# Designing a nanobody against a predicted HicB family nuclease

The target is a predicted nuclease of the RNase H fold, HicB family, from Succinivibrio dextrinosolvens.

Target sequence (possibly one domain of the protein): MEKDNLLKYKNYIGSIEYNLKDKVLFGKFLFIDDLISYEGETLGDLEGNFKEAVDDYLQTCAEFGKKPQKSYRGSFNIRTTPLIHHRLSYYAKAKGVSLNRLITDIFNSYIENNQKNI

Starting nanobody, numbered sequentially along the chain: QVQLAESGGGLVQAGGSLRLSCAASGRGGRLYSFGWFRQAPGKERDFVAGIFWNDEEAYYADSVKGRFTITRDNYKNTLYLQMDSLKPEDTAVYYCKGGPSERSAKIPSFVWGQGTLVTVSS

Predicted structure:
């Protein structure tokens, strides 16, 4: 689920959450393998701490000579055959949806059928 | 919250070996990265070797590749640096640095140990 409650900085995406017991805002980096979180008493503090966490991660990667992992944004390129491209375009038009939407539905179906594999 | 303690430094002759330890202790956040850095007198602190906890690959400065090996003991929450074929230019104070998984006003951006001196005599 995607909501407007996301922080974005240098191509990293982070969540905004609230802990009622401790009365703090917190969040974590989304769509990367490293478990990095941040918190603050205000949205300003939270955003500041998120940005500093991103900068710290990038600094560590640079020091180690590691290429930083970036959040997956959901956009990527596929090379396929003209026949597949034409047929998928035909089916998308017939269903009244965009090609991207049709392909995304196909991807979701594959993922649902293989959920234990990731 | 998390504290790092280095040990294992000392005096060794060139060609010798040492094993440094960096033990993480204290309650609170986890570390997503661990690194060894060193600082010779009058020089800047330089990267030696490090890991990201969720990335099984270790990273090394070119000057130590093939001579130094980083390993970890998840049970003891300890990072080791095995230093073989030591050279006088390896003489430095060695520091362990950790990247905290949680960033907040109460947790500084990085955690450093106190340092352990390694002296390699010719």
């Amino acid at each position: 689920m995607e909501k407007d409650n996301l922080l974005k900085y240098k191509n990293y995406i982070g969540s905004i959450e609230y802990n009622l017991k401790d009365k703090v805002l917190f969040g974590k980096f989304l769509f990367i393998d490293d478990l990095i979180s941040y918190e603050g008493e205000t949205l300003g503090d939270l955003e500041g701490n998120f940005k500093e966490a991103v900068d710290d991660y990038l600094q560590t990667c640079a020091e180690f000579g590691k290429k930083p992992q970036k959040s997956y944004r959901g956009s990527f390129n596929i090379r396929t055959t003209p026949l597949i491209h034409h047929r998928l375009s035909y089916y998308a038009k017939a269903k009244g949806v965009s090609l991207n939407r049709l392909i995304t539905d196909i991807f979701n179906s594959y993922i649902e059928n293989n959920q234990k594999n990731i | 919250q998390v504290q790092l303690a280095e040990s294992g430094g000392g005096l060794v002759q060139a060609g010798g070996s040492l094993r440094l330890s960096c033990a993480a202790s204290g309650r609170g956040g986890r570390l997503y990265s661990f690194g060894w850095f060193r600082q010779a007198p009058g020089k800047e602190r330089d990267f030696v070797a490090g890991i990201f906890w969720n990335d099984e690959e270790a990273y090394y400065a070119d000057s130590v590749k093939g001579r130094f090996t980083i390993t970890r003991d998840n049970y003891k929450n300890t990072l080791y640096l095995q230093m073989d074929s030591l050279k006088p230019e390896d003489t430095a104070v060695y520091y362990c640095k950790g990247g905290p998984s949680e960033r907040s006003a109460k947790i500084p951006s990085f955690v450093w140990g106190q340092g352990t001196l390694v002296t390699v005599s010719s």

Every structure and effect described here is a prediction, with no binding measurements behind it.

## Trial 1

Changing tyrosine 32 to tryptophan in the binder's CDR1 leaves predicted affinity about the same. Both rings rest against the target's Ile36 and Tyr57, and the larger one also reaches Thr60. Meanwhile, binder Arg103 loses some packing, which may offset that gain. The starting design stays.

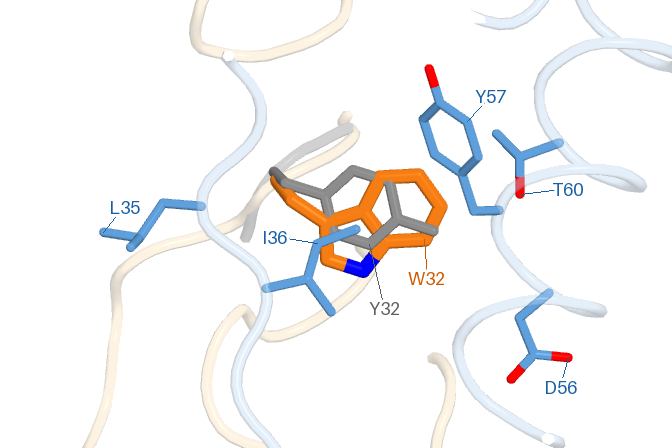
Tyrosine 32 (gray) to tryptophan (orange), with target residues including Ile36, Tyr57 and Thr60 in blue. Only one of the repeated predictions is pictured each time, with dashes for its possible hydrogen bonds; the discussion ignores those that don't recur across predictions.

## Trial 2

Tyrosine 59 to lysine, in CDR2, is predicted to destabilize the complex greatly. The tyrosine lies against the target's Phe64 and Lys66, while the variant cannot be placed reliably. Losing the ring and bringing a positive charge near Lys66 could both contribute.

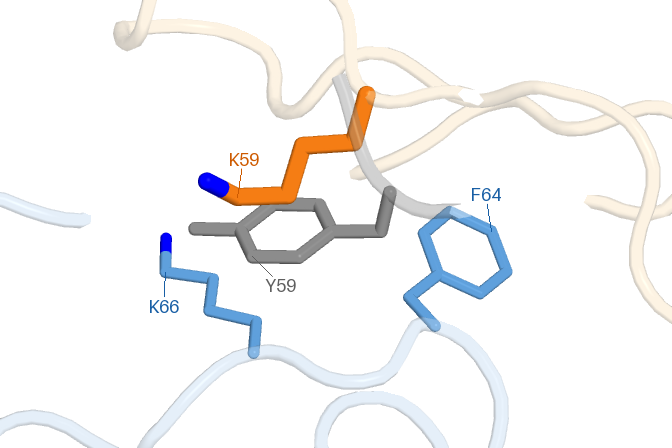
Tyrosine 59 to lysine, beside target Phe64 and Lys66.

## Trial 3

This trial combines tyrosine 59 to glutamate in CDR2 with serine 101 to valine and phenylalanine 110 to tyrosine in CDR3. Predicted affinity is far lower, and no dependable binding arrangement emerges.

Originally, Ser101 hydrogen-bonds to the target's Leu35 and Ser37, and Phe110 contacts target Asp56 and Gln59. Blame cannot be assigned, although both charges tried at binder position 59 accompany large losses, suggesting that its ring matters.

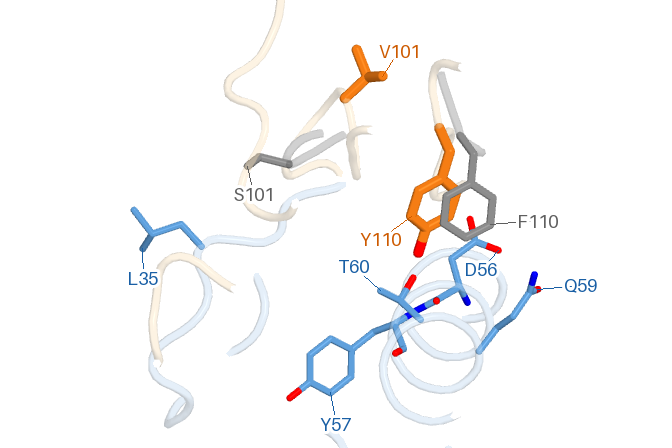
Phenylalanine 110 to tyrosine and serine 101 to valine, overlaid on the earlier pose near target Leu35, Asp56 and Gln59.

## Trial 4

Together, phenylalanine 34 to leucine (CDR1), glycine 50 to methionine (CDR2) and phenylalanine 110 to asparagine (CDR3) give much lower predicted affinity. Met50 presses against the target's Phe64, but Leu34 and Asn110 make no lasting contact. The binder shifts, and its framework residues Phe37 and Phe47 lose packing against the target helix, apparently more than the new contacts repay.

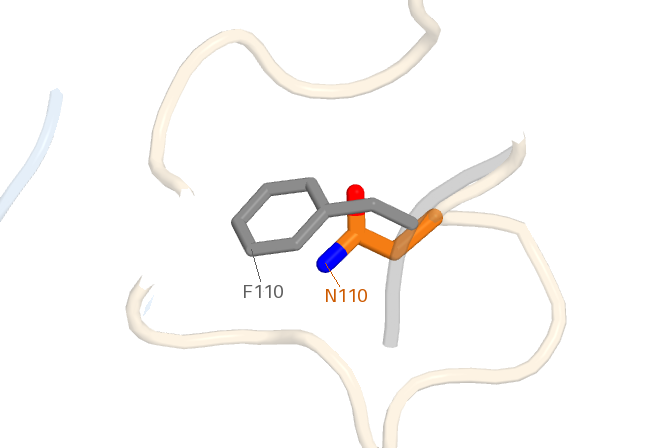
Phenylalanine 110 to asparagine, with the old binder overlaid on the new pose and no target residue near enough to draw.

## Trial 5

Aspartate 55 to arginine in CDR2, with glutamate 102 to threonine and phenylalanine 110 to valine in CDR3, is predicted to destabilize the complex.

Asp55 forms a salt bridge with the target's Lys66. Arginine pairs with target Asp34 and hydrogen-bonds to Gln69 instead, but puts a positive charge near that lysine. Thr102 removes a like-charge pairing with target Glu39 and hydrogen-bonds to Ser37, while Val110 loses touch with the target. Any local benefit seems outweighed.

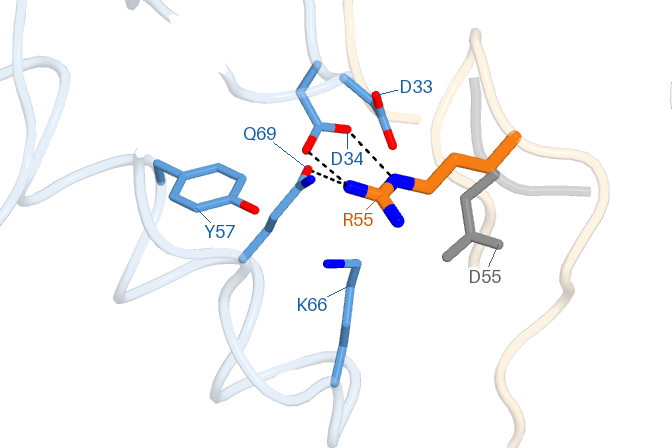
Aspartate 55 to arginine, near target Asp34, Lys66 and Gln69.

## Trial 6

With tyrosine 32 to phenylalanine in CDR1, predicted affinity is essentially unchanged. The ring keeps the target's Ile36 and Tyr57 and adds Thr60, so the tyrosine hydroxyl appears dispensable. The starting design remains the best design so far.

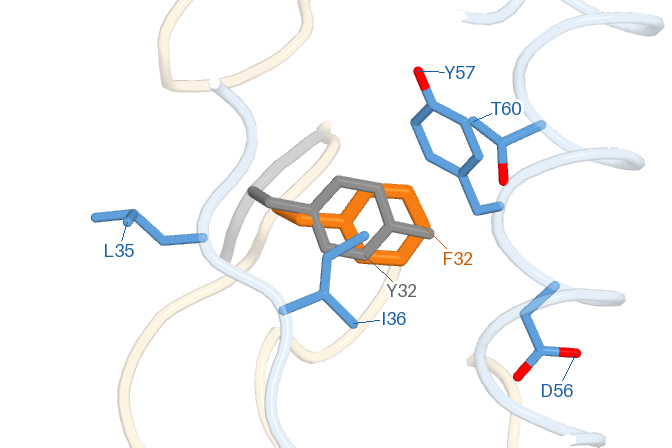
Tyrosine 32 to phenylalanine, beside target Ile36, Tyr57 and Thr60.

## Trial 7

Predicted affinity is lower when arginine 103 changes to phenylalanine in CDR3. The backbone hydrogen bonds to the target's Ser37 and Glu39 survive, and the ring fits among Ile36, Tyr38 and Ala53. However, the salt bridges to target Glu52 and Asp56 disappear. A purely nonpolar ring probably serves this partly acidic site less well.

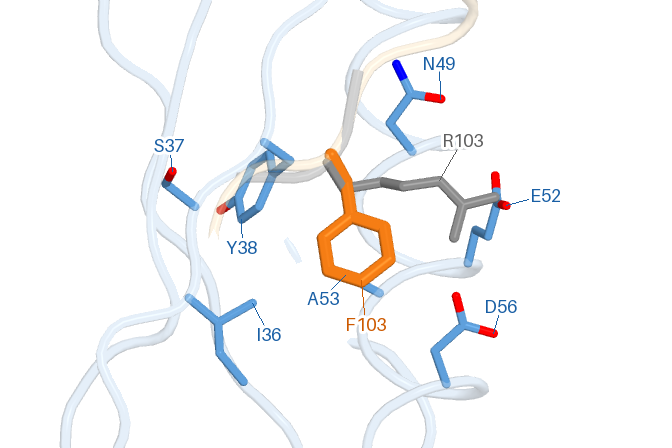
Arginine 103 to phenylalanine, among target Ile36, Tyr38, Glu52, Ala53 and Asp56.

## Trial 8

Serine 33 to tyrosine in CDR1, plus serine 101 to glycine and serine 109 to asparagine in CDR3, is predicted to destabilize the complex severely.

Tyr33 gains hydrogen bonds to the target's Asp56 and Thr60, and Asn109, like the serine, only brushes the target. Gly101 loses the bonds to target Leu35 and Ser37, and the binder moves. Glycine's flexibility may loosen the pairing with the target strand, though the changes are not separated.

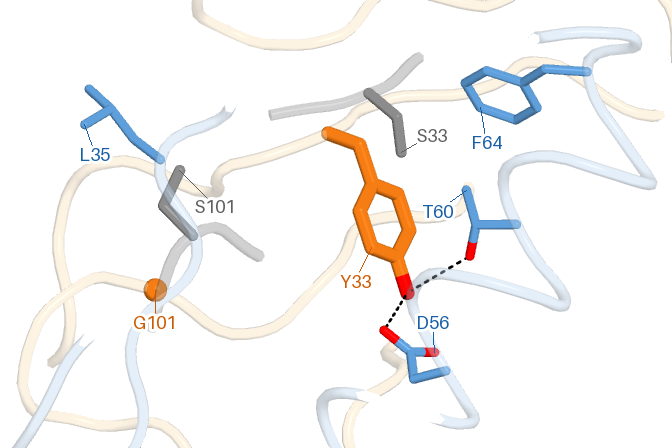
Serine 33 to tyrosine and serine 101 to glycine, near target Leu35, Asp56 and Thr60.

## Trial 9

Here the changes are tyrosine 32 to tryptophan (CDR1), asparagine 54 to alanine (CDR2) and arginine 103 to tyrosine (CDR3). Predicted affinity is higher, making this the best design so far.

Trp32 covers the target's Ile36, Asp56, Tyr57 and Thr60. Ala54 trades a hydrogen bond to the backbone of target Asp33 for packing against Asp33 and Asp34. Tyr103 sits much as phenylalanine did, but also hydrogen-bonds to target Asp56, perhaps making up for part of arginine's polar role. Tryptophan alone made little difference, so the gain presumably needs one or both of the other changes. All three carry forward.

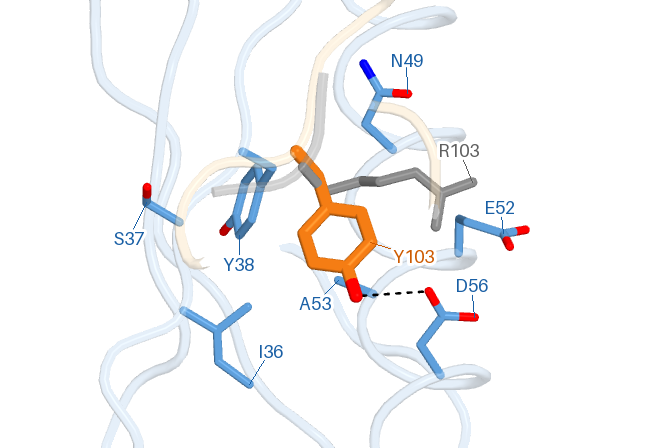
Arginine 103 to tyrosine, among target Ile36, Tyr38, Glu52, Ala53 and Asp56.

## Trial 10

Predicted affinity is far lower with tryptophan 32 to aspartate in CDR1 alongside phenylalanine 52 to tyrosine and tyrosine 59 to arginine in CDR2. The variant has no trustworthy placement. All three original rings lie against the target, together spanning Ile36, Tyr57, Thr60, Phe64 and Lys66. Replacing two with charged groups plausibly disrupts that packing, leaving the effect of Tyr52 unknown.

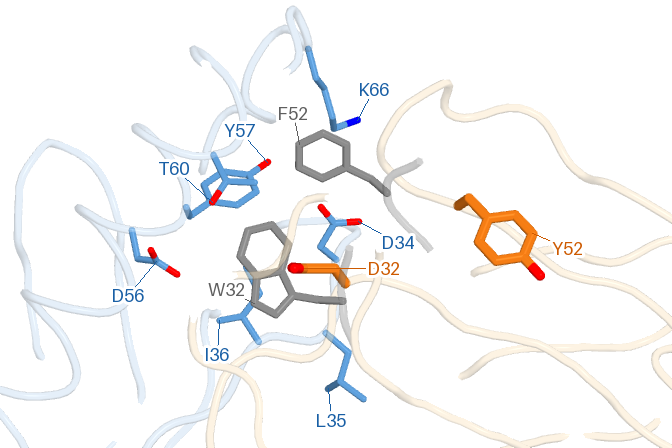
Phenylalanine 52 to tyrosine and tryptophan 32 to aspartate, near target Ile36, Tyr57, Thr60 and Lys66.

## Trial 11

Glycine 35 to glutamate (CDR1), tyrosine 103 to asparagine and serine 104 to tyrosine (both CDR3) are predicted to destabilize the complex greatly. How this variant would sit is uncertain. Gly35 lies by the target's Phe64 and Ser104 against Glu39, where larger side chains might crowd the interface. Asparagine also cannot match the surface of Tyr103. Any of these could be responsible.

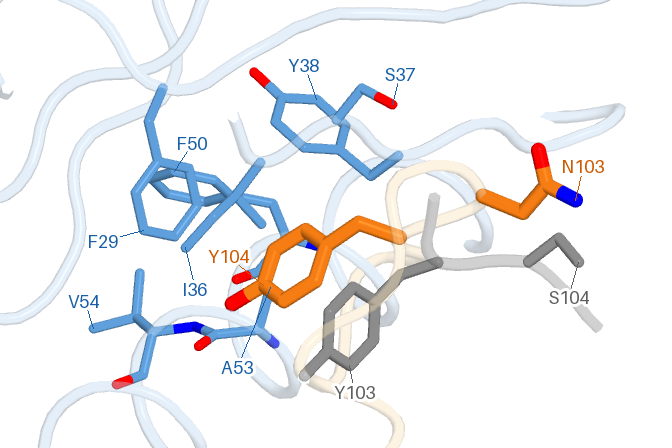
Tyrosine 103 to asparagine and serine 104 to tyrosine, overlaid on the earlier pose near target Ile36, Ser37, Tyr38 and Ala53.

## Trial 12

Serine 101 to methionine in CDR3 lowers predicted affinity. Methionine keeps the hydrogen bonds to the target's Ser37 and adds contact with Leu35, while binder Phe110 loses target Gln59. These small differences do not clearly explain the drop.

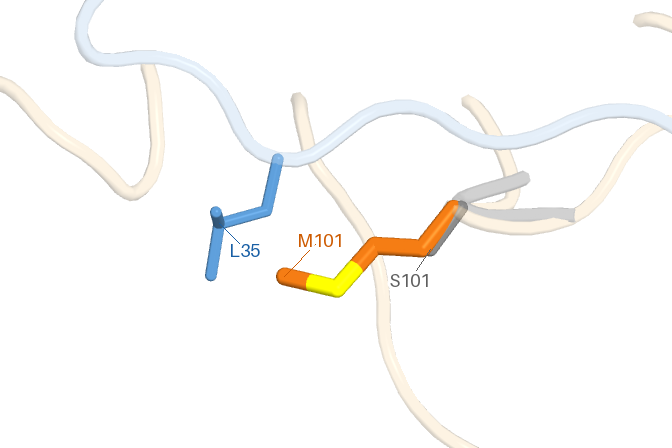
Serine 101 to methionine, beside target Leu35.

## Trial 13

With phenylalanine 34 to histidine in CDR1, and serine 101 to tyrosine and phenylalanine 110 to glycine in CDR3, predicted affinity is much lower.

His34 only grazes the target's Phe64, as before. Tyr101 retains the bonds to target Ser37 and reaches Leu35. Gly110 gives up the ring's packing against target Asp56 and Gln59, a plausible cost that is not tested alone.

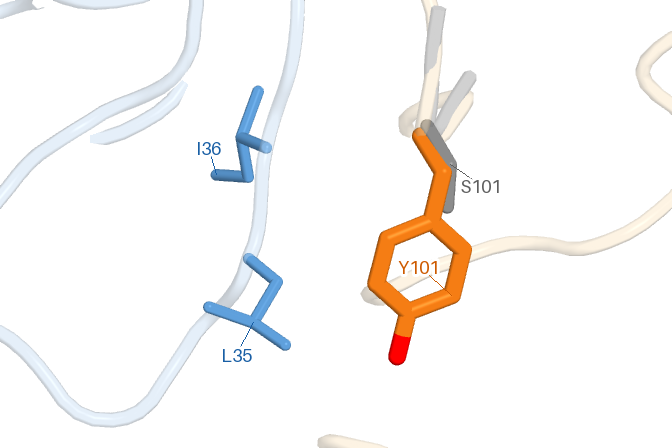
Serine 101 to tyrosine, beside target Leu35 and Ile36.

## Trial 14

The combination of aspartate 55 to serine (CDR2), glutamate 102 to leucine and serine 109 to arginine (both CDR3) is predicted to destabilize the complex.

Leu102 gains packing along the target's Ser37, Tyr38 and Glu39. Arg109 replaces hydrogen bonds to target Glu52 and Asp56 with a salt bridge to Asp56. However, Ser55 loses the salt bridge to target Lys66, and binder Phe52 slips from target Tyr57 and Cys61. The CDR2 losses may outweigh the additions.

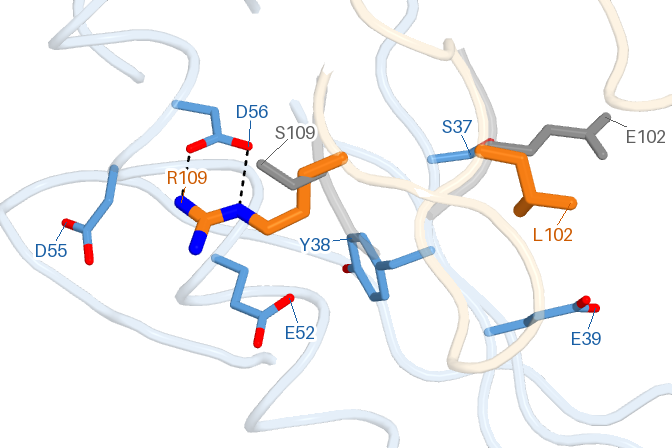
Serine 109 to arginine and glutamate 102 to leucine, near target Ser37, Tyr38, Glu39, Glu52 and Asp56.

## Trial 15

Glutamate 102 to valine in CDR3 is predicted to stabilize the complex, and this becomes the best design so far. Glutamate makes only slight contact with the target's Ser37, whereas valine lies along Ser37, Tyr38 and Glu39. Being uncharged and β-branched, it likely suits a position beside a strand bearing an acidic residue. The gain comes despite binder Ser101 losing a hydrogen bond and Phe110 losing target Gln59.

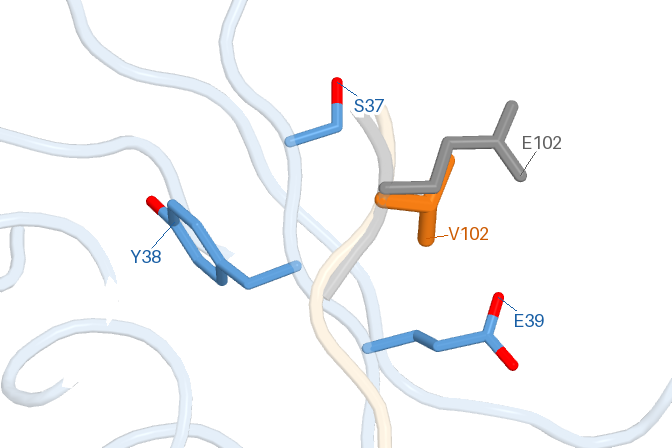
Glutamate 102 to valine, beside target Ser37, Tyr38 and Glu39.

## Trial 16

Predicted affinity is far lower after glycine 50 changes to methionine in CDR2. Glycine just reaches the target's Phe64, and the variant yields no reliable pose. Together with the shift in trial 4, this suggests there is little room for a long side chain here.

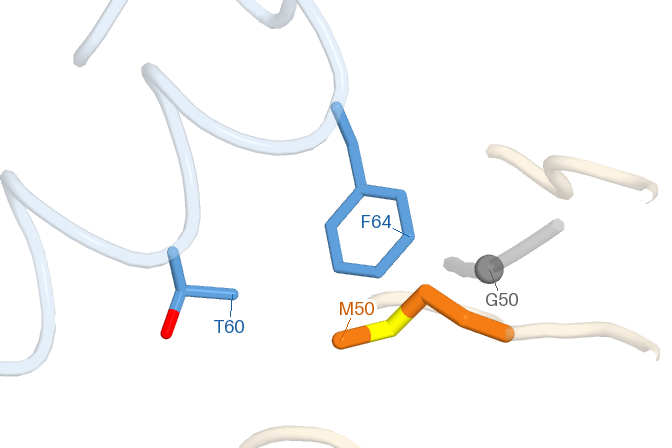
Glycine 50 to methionine, near target Thr60 and Phe64.

## Trial 17

Changing phenylalanine 52 to glutamate in CDR2 is predicted to destabilize the complex severely. The ring nestles among the target's Tyr57, Thr60, Cys61, Phe64 and Lys66, whereas the variant cannot be positioned with confidence. Burying a charge in this largely nonpolar patch is probably costly, even with a lysine nearby.

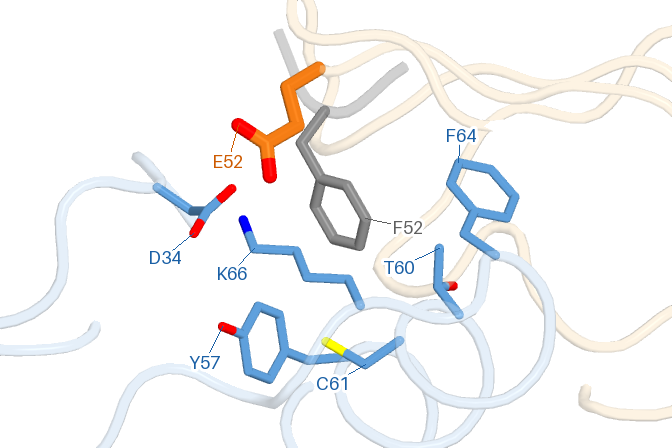
Phenylalanine 52 to glutamate, overlaid on the earlier pose near target Tyr57, Thr60, Cys61, Phe64 and Lys66.

## Trial 18

Tryptophan 32 to leucine in CDR1 gives much lower predicted affinity. Leucine keeps the target's Ile36 and picks up Asp34, but loses Asp56, Tyr57 and Thr60. Binder Val102 also loses part of its packing. Since all three aromatic residues performed similarly in the starting design, a broad ring seems to matter beyond hydrophobicity alone.

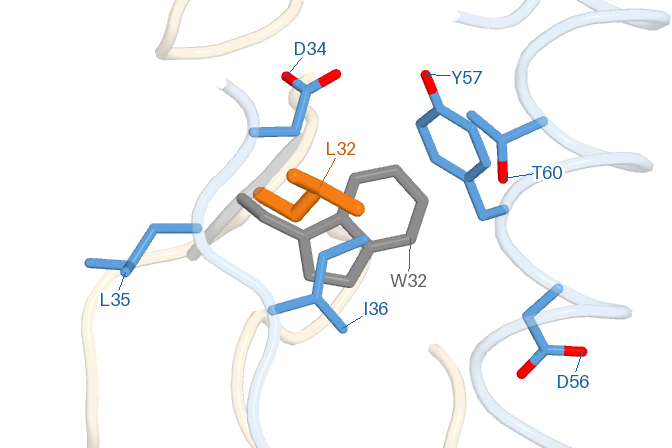
Tryptophan 32 to leucine, near target Asp34, Ile36, Asp56, Tyr57 and Thr60.

## Trial 19

For serine 33 to aspartate (CDR1), alanine 54 to lysine (CDR2) and phenylalanine 110 to tyrosine (CDR3), predicted affinity is far lower. No credible pose is available to explain why. Beforehand, Ser33 skims the target's Thr60, Ala54 meets Asp33 and Asp34, and Phe110 rests against Asp56. Offering lysine to those acidic loop residues is not enough to rescue this combination.

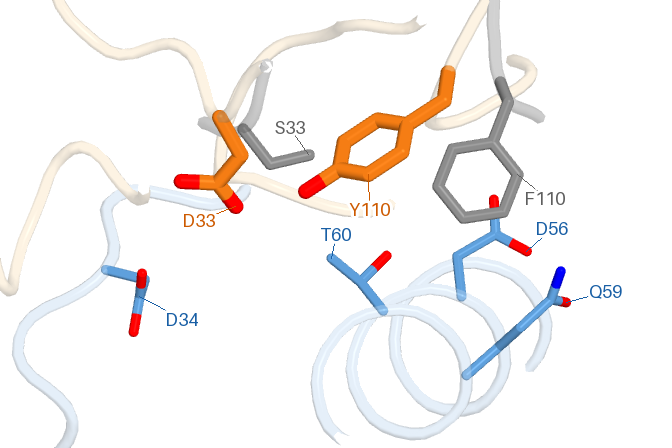
Phenylalanine 110 to tyrosine and serine 33 to aspartate, overlaid on the earlier pose near target Asp56, Gln59 and Thr60.

## The best design and what the target wants

The best design overall comes from trial 15, with far higher predicted affinity than the start. It carries tyrosine 32 to tryptophan, asparagine 54 to alanine, glutamate 102 to valine and arginine 103 to tyrosine.

Final sequence: QVQLAESGGGLVQAGGSLRLSCAASGRGGRLWSFGWFRQAPGKERDFVAGIFWADEEAYYADSVKGRFTITRDNYKNTLYLQMDSLKPEDTAVYYCKGGPSVYSAKIPSFVWGQGTLVTVSS

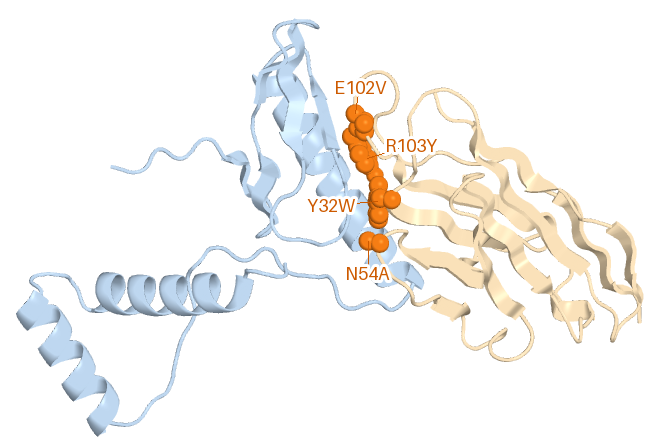
The final complex, with the target in pale blue, the binder in pale orange and the changed side chains as orange spheres.

The predictions favor aromatic coverage of the target's helix and adjoining loops. That means a ring at binder position 32 against Ile36 and Tyr57, Phe52 against the patch from Tyr57 to Lys66, and Tyr59 against Phe64 and Lys66. The binder's framework residues Phe37 and Phe47 extend this surface around target Glu63 and Phe64.

Along the target's strand, the predictions favor backbone hydrogen bonds from binder positions 101 and 103, with a small serine at 101 and an uncharged valine at 102. Position 103 appears to need a large side chain with a polar group for target Asp56. The best design also retains salt bridges from binder Asp55 to target Lys66 and from binder Lys97 to target Glu63, along with Ala54 and Phe110, although their individual contributions are not isolated.

The changes to avoid, on these predictions, are a charge replacing the binder's ring at 52 or 59, leucine at 32, methionine at 50 or 101, and a ring without a polar group at 103.